The binder covered a patch of ubiquitin-related modifier 1 from Vairimorpha where hydrophobic strand residues lay beside an acidic loop and helix, with small polar side chains around the rim. All structures and binding changes described here were predicted by computation, and none was measured at the bench.

Target sequence: MIVKFSGSSDTTLNNKSYTMHNLKSVRDVFIQIHKDITVEFTNADGSIKDGVLCLLDDSDWELTNCYESDIKNVHTITLINTIHGG

Starting minibinder, 63 residues: MSEEEIRAMRNEIIDMIIFLVENPSDSPAYRETKEELREVAKRYHPYLKGSKLYRLVKALLSN

A model of the two together, with the target as the first chain:
Amino acid sequence: MIVKFSGSSDTTLNNKSYTMHNLKSVRDVFIQIHKDITVEFTNADGSIKDGVLCLLDDSDWELTNCYESDIKNVHTITLINTIHGG
Amino acid sequence: MSEEEIRAMRNEIIDMIIFLVENPSDSPAYRETKEELREVAKRYHPYLKGSKLYRLVKALLSN
Repeated sequence: MIVKFSGSSDTTLNNKSYTMHNLKSVRDVFIQIHKDITVEFTNADGSIKDGVLCLLDDSDWELTNCYESDIKNVHTITLINTIHGG
Repeated sequence: MSEEEIRAMRNEIIDMIIFLVENPSDSPAYRETKEELREVAKRYHPYLKGSKLYRLVKALLSN
């Protein structure tokens, strides 16, 4: 599984793809992002930050029930920060 | 609108949001996309109101 970011204040994140393995839920993905990559998009408990949009492949995660979305067949998760913080 | 049509409309909105986030705000393409997003959001307001997606759209359009 690949994780990508857009709208980050750290422009180096906007150019990178991150590979993750053996994660079973969206919450686990968000916890690992916070722990290993950046604190900008998710919280330590695996919740998504306000103003952040989550795509599972090309689809808004709300269409597949957010945190309860099945990610078994998802290749790419994209987090987009729509709020420009300074 | 059918569920399929609502999904397609949401994806169109999401594509415009991504474009606005990734492109400079002083470019003509940014301004054109922002205007298009404003018109699409007006057109589909009854299907969008109360959603998290619509709140994000309004925030983007207000700056």

Helix 1 of the binder supplied most of the starting interface. Its R10 formed salt bridges with target D60 and E62 and, like its R7, rested against target L63. Binder I14 lay across target L53, L55 and D60, binder I18 and V21 met target I80, and binder E22 hydrogen-bonded to target S6. From helix 3, binder L56 covered target G51 and L53. Each mutant carried replacements in the binder and was compared with the baseline, the best design up to that point.

The first mutant, I18L in helix 1, left computed binding about where it was. Leucine sat against target I80 just as isoleucine had, suggesting that the exact branching mattered little. A new hydrogen bond from binder S25 to the backbone of target G86 brought no evident benefit, and the starting design remained the baseline.

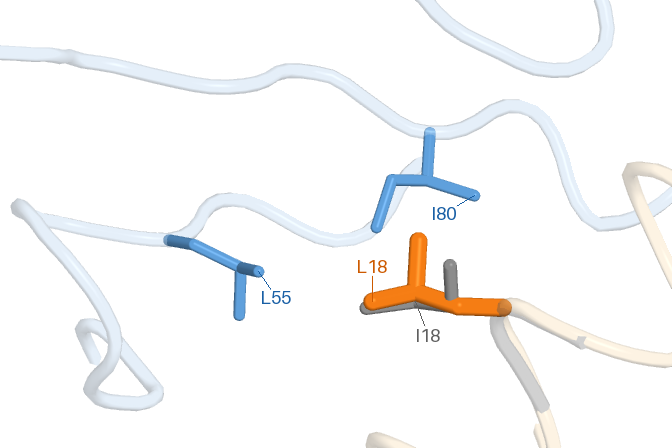
I18L beside target L55 and I80, with the old side chain in gray, the new one in orange and target residues in blue. The close-ups each come from a single predicted structure, whose polar contacts are dashed; the text counts only contacts that most of the models share.

With R10Y and N11P in helix 1 and P28E in helix 2, computed binding went down. The mutant could not be placed reliably on the target. Tyrosine lacked the charge that had paired with target D60 and E62, and proline tends to disrupt helices, so either could have been responsible. Binder P28 had made no lasting contact.

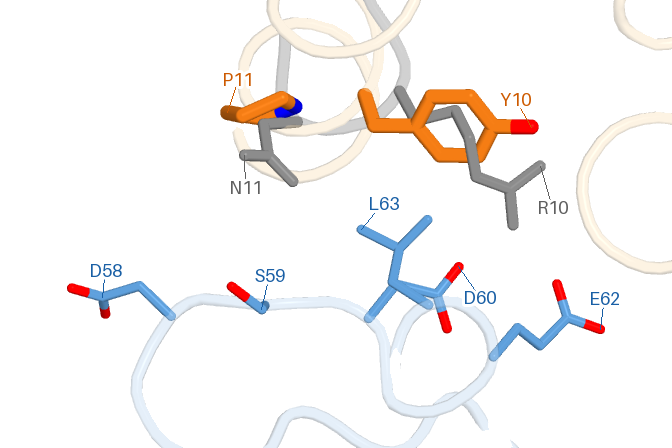
R10Y and N11P, overlaid on the earlier design's pose, near target S59, D60, E62 and L63.

Pairing E22A in helix 1 with K52M in helix 3 made no real difference to computed binding. Alanine gave up the hydrogen bond to target S6. Where lysine had only brushed the surface, methionine lay against target W61 and E62 and made a backbone hydrogen bond to the latter. Loss and gain may have cancelled, and neither replacement was kept.

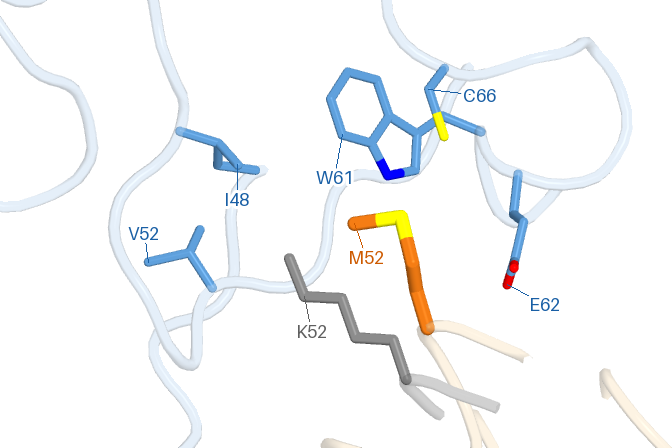
K52M among target I48, V52, W61, E62 and C66.

Computed binding fell when R10E, V21L and L56R were combined, and no dependable bound arrangement emerged. Glutamate would have faced the like charges of target D60 and E62, arginine would have brought charge onto target G51 and L53, and leucine added bulk near target I80. This mutant could not separate those effects.

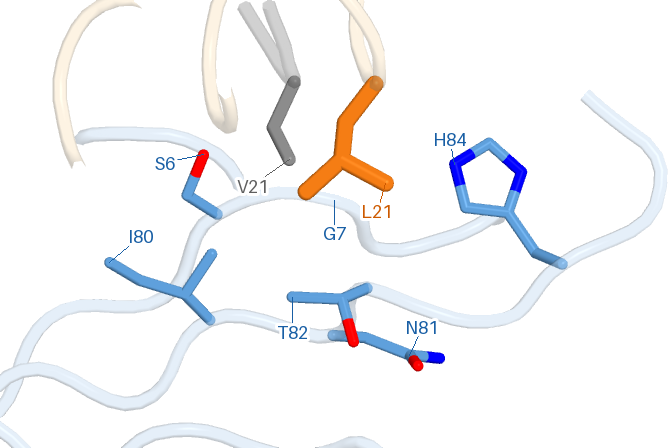
V21L with target S6, G7, I80 and T82.

The mutant carrying V21L and K52V also lowered computed binding. Its position on the target was uncertain. Binder K52 had contributed little contact, so suspicion fell on V21L, which it shared with the previous mutant.

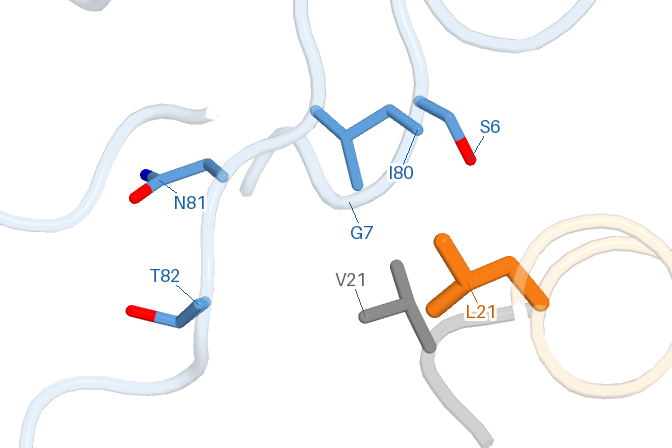
V21L near target S6, I80, N81 and T82.

On its own, V21L sent computed binding down, again without a well-defined complex. This replacement was therefore enough to do harm. The original valine had rested on target I80, probably in a space too tight for the longer leucine. Even an exchange between similar hydrophobic residues can be costly when their shapes differ.

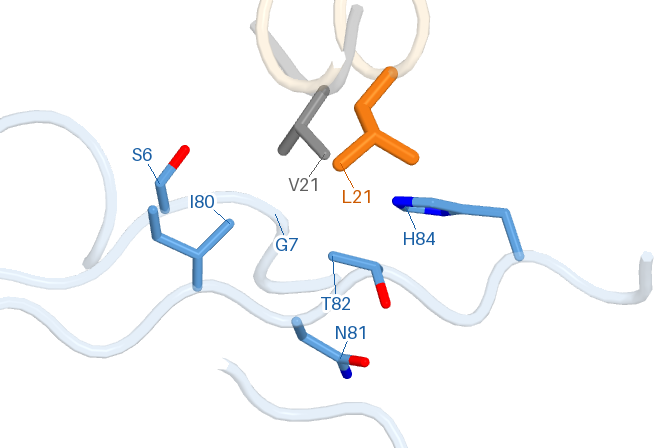
V21L and the surrounding target residues S6, G7, I80, T82 and H84.

Two replacements in helix 3, L53Y and L56T, reduced computed binding. No trustworthy complex was predicted, leaving only the old contacts as a guide. Threonine, shorter and more polar than leucine, may have covered target G51 and L53 poorly. Tyrosine may also have been awkward where binder L53 had just grazed target E62.

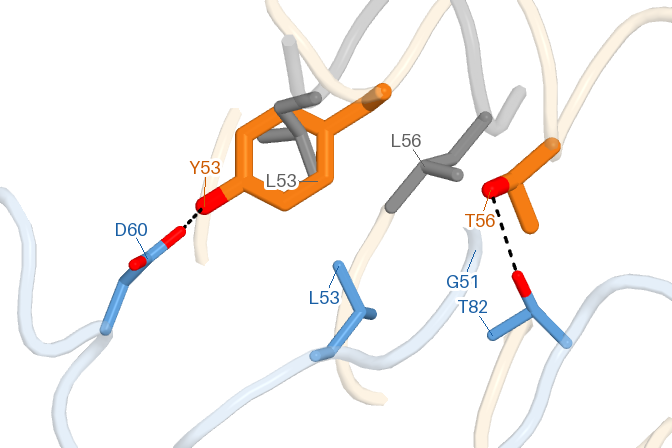
L53Y and L56T facing target G51, L53, D60 and T82.

With K52Q, computed binding went up sharply. The lysine had skimmed target I48, V52 and E62, whereas glutamine hydrogen-bonded to target W61 and added a backbone hydrogen bond to target E62. A neutral amide can both donate and accept hydrogen bonds, which apparently served better here than a positive charge. The earlier methionine had also made the backbone bond, so the bond to target W61 was the likelier source of the gain. This mutant became the baseline.

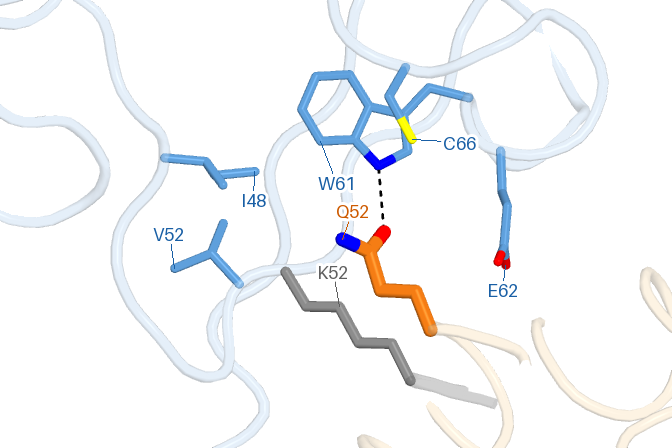
K52Q alongside target V52, W61, E62 and C66.

E22Y, made on that new baseline, drove computed binding far down. Tyrosine still hydrogen-bonded to target S6 and also leaned against it. Elsewhere, binder I17 gained contact with target T82 and binder Q52 settled against target E62, while binder R10 lost its packing against target L63. The large ring may have shifted helix 1, but the contacts did not readily explain so large a drop.

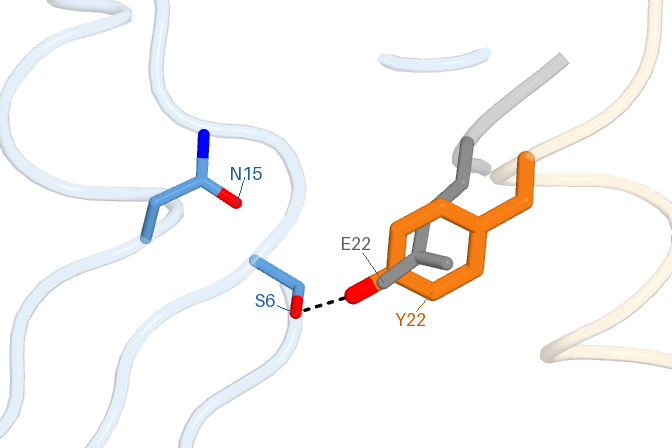
E22Y next to target S6 and N15.

A steep fall in computed binding followed I17R in helix 1 with L60V in helix 3. The binder no longer had a convincing placement. Its I17 had lain on target L53, while its L60 had scarcely reached target T82. Forcing a charged arginine onto a hydrophobic surface was the more plausible cause, although it was not tested alone.

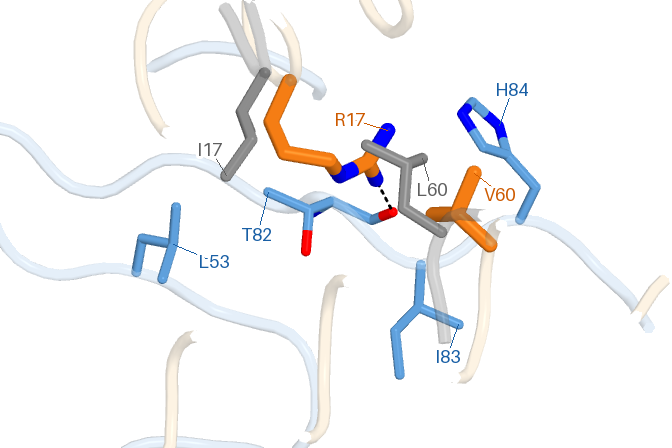
I17R and L60V with target L53, T82, I83 and H84.

R10Q cut computed binding heavily. Arginine had bridged target D60 and E62 and lain along target L63, but glutamine kept only a faint touch on that leucine. Binder I14 also lost contact with target D60, and binder L53 lost a backbone hydrogen bond to target E62. The acidic pair seemed to need a long, positive side chain, consistent with the earlier mutants carrying tyrosine or glutamate here.

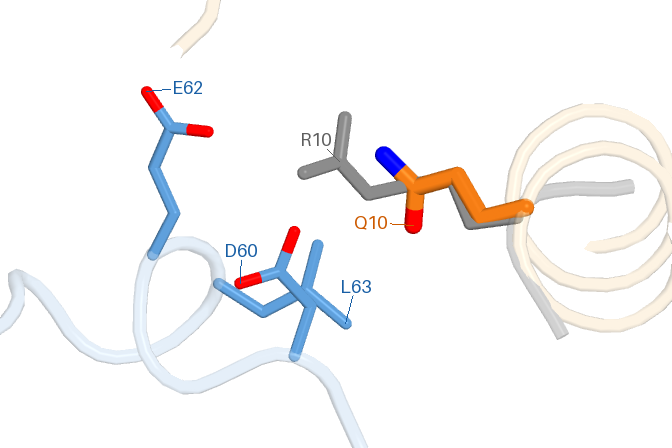
R10Q opposite target D60, E62 and L63.

Computed binding went down a long way with R7T, near the start of helix 1. In this baseline the arginine had only glancing contact with target S59 and L63, and threonine still grazed the latter, so the contacts explained little. Losing positive charge near an acidic surface, or threonine's weaker preference for helices, might have mattered.

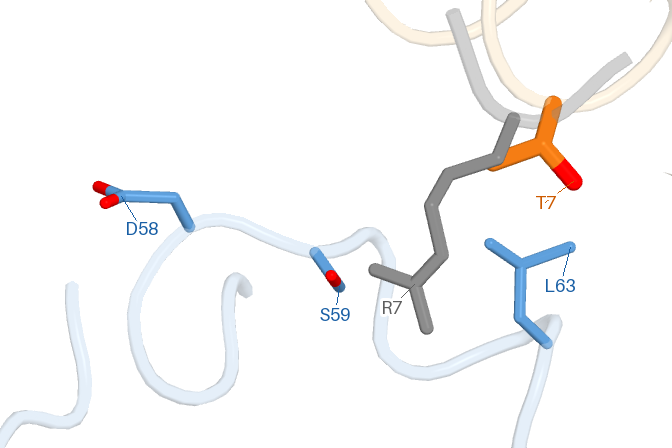
R7T near target D58, S59 and L63.

N63Q, at the binder's C-terminus, raised computed binding. Asparagine had found no stable partner, but glutamine hydrogen-bonded to the backbone of target T82 and H84. Its extra methylene presumably brought the same amide group within reach. The replacement joined K52Q in the baseline.

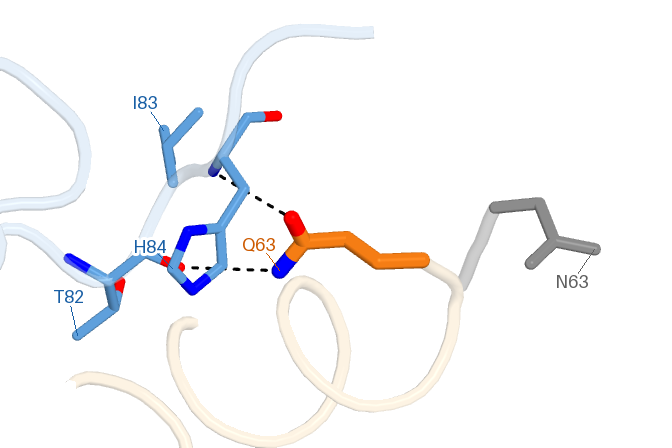
N63Q beside target T82, I83 and H84.

The next mutant combined I14S, I18R and L60V, and computed binding went up. Serine surrendered most of the isoleucine's packing on target L53, L55 and D60. Arginine preserved the contact with target I80 and formed a salt bridge with target D58, though it came close to the positive target K4. Valine fitted against target T82, which leucine had hardly reached. Binder N11 also gained a hydrogen bond and packing with target S59, and binder E22 nestled against target S6. No single replacement could take the credit, and all three entered the baseline. The presence of L60V here strengthened the case against I17R in the earlier pair.

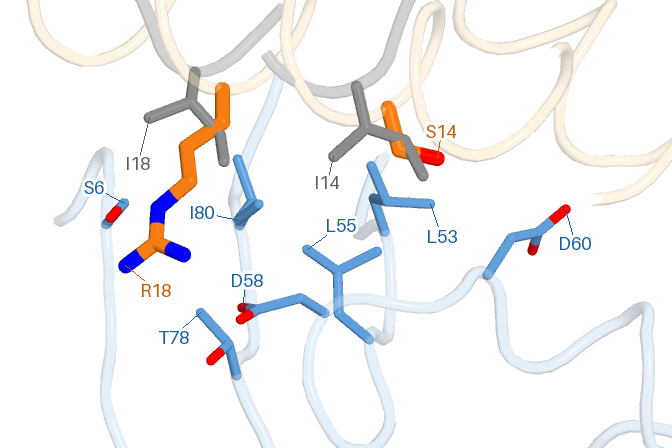
I18R and I14S over target L53, L55, D58, D60 and I80.

Computed binding held roughly steady with R7K and K58E, so the baseline stayed as it was. Lysine lay against target L63 as arginine had in this baseline, position 58 in binder helix 3 stayed out of steady contact, and binder L56 picked up target V52. Set beside R7T, this suggested that either long, positive side chain could serve at position 7.

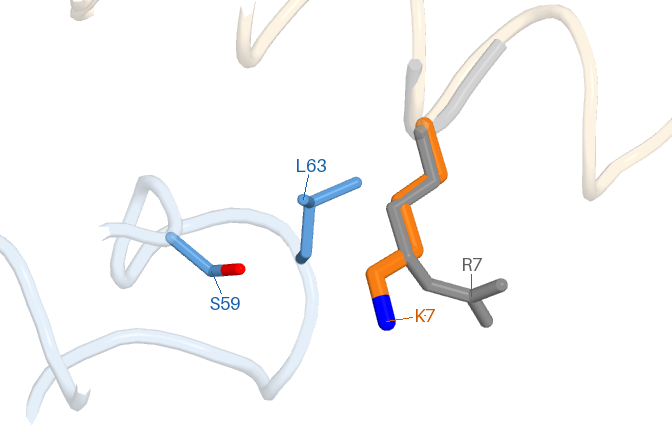
R7K with target S59 and L63.

Together, N11Q, L53F and Q63M brought computed binding down. Glutamine kept the hydrogen bond to target S59 and touched target D58. Phenylalanine kept the backbone bond to target E62 while adding packing on target L53 and D60, and binder S14 met target L55. Methionine, however, lost the bond to the backbone of target T82. Also gone were the links from binder R18 to target D58, binder V21 to target T82 and binder Q52 to target W61. The added packing apparently failed to make up for these mostly polar losses.

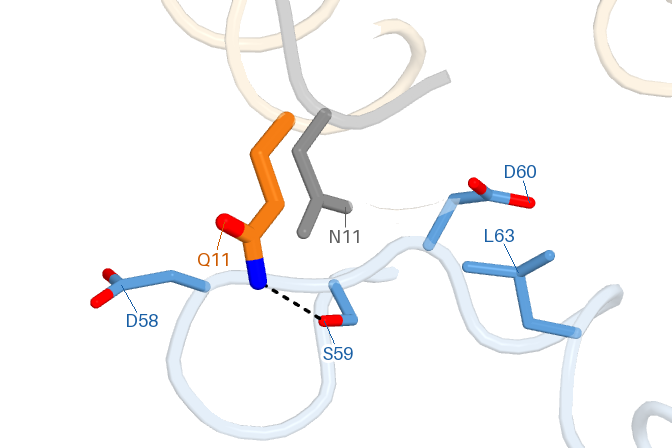
N11Q among target D58, S59, D60 and L63.

D15G in helix 1 with L56F in helix 3 moved computed binding up. Neither aspartate nor glycine engaged the target steadily. Phenylalanine retained leucine's contacts with target G51 and L53 and extended to target V52 and T82. Binder L53 settled onto target L53 and D60, while binder R18 lost its salt bridge to target D58. The broader aromatic surface was the likelier explanation, though removing a negative charge could also have helped. Both replacements were kept.

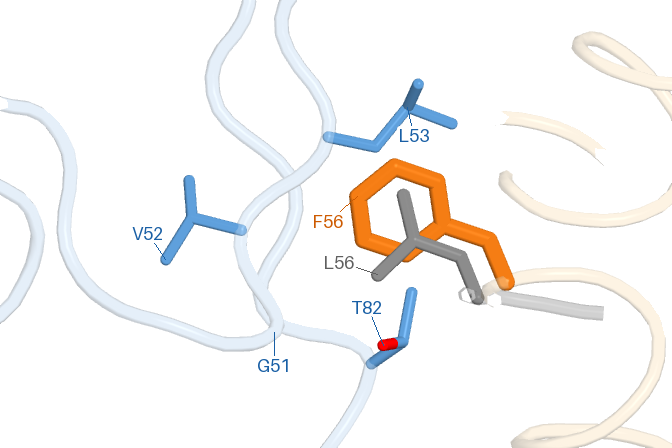
L56F against target G51, V52, L53 and T82.

That mutant was the best design overall, with computed binding far above the start. It carried I14S, D15G, I18R, K52Q, L56F, L60V and N63Q.

Final sequence: MSEEEIRAMRNEISGMIRFLVENPSDSPAYRETKEELREVAKRYHPYLKGSQLYRFVKAVLSQ

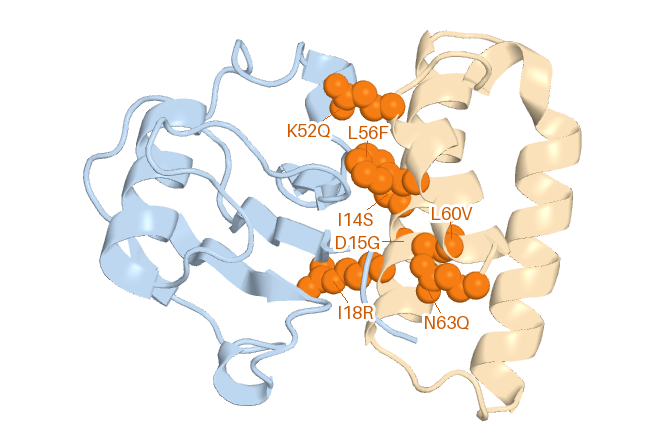
The whole final complex, with the target in pale blue, the binder in pale orange and side chains that differ from the start as orange spheres.

The predictions favored a binder that covered the target's hydrophobic strands and anchored itself at their polar edges. On helix 1, this meant arginine at 10 for target D60 and E62, a long positive residue at 7, a hydrophobic residue at 17 for target L53, and compact valine at 21 for target I80. Binder N11 and E22 supplied hydrogen bonds to target serines, while positions 14 and 18 were more forgiving. Further along the binder, the clearest gains came from glutamine at 52, reaching target W61 and E62, and at 63, reaching the backbone of target T82. Phenylalanine at 56 and valine at 60 were favored too, though only in combination with other replacements. The predictions argued against removing the positive charge at binder position 7 or 10, placing leucine at 21 or tyrosine at 22, and, less certainly, putting charged or polar side chains at 17 or 56.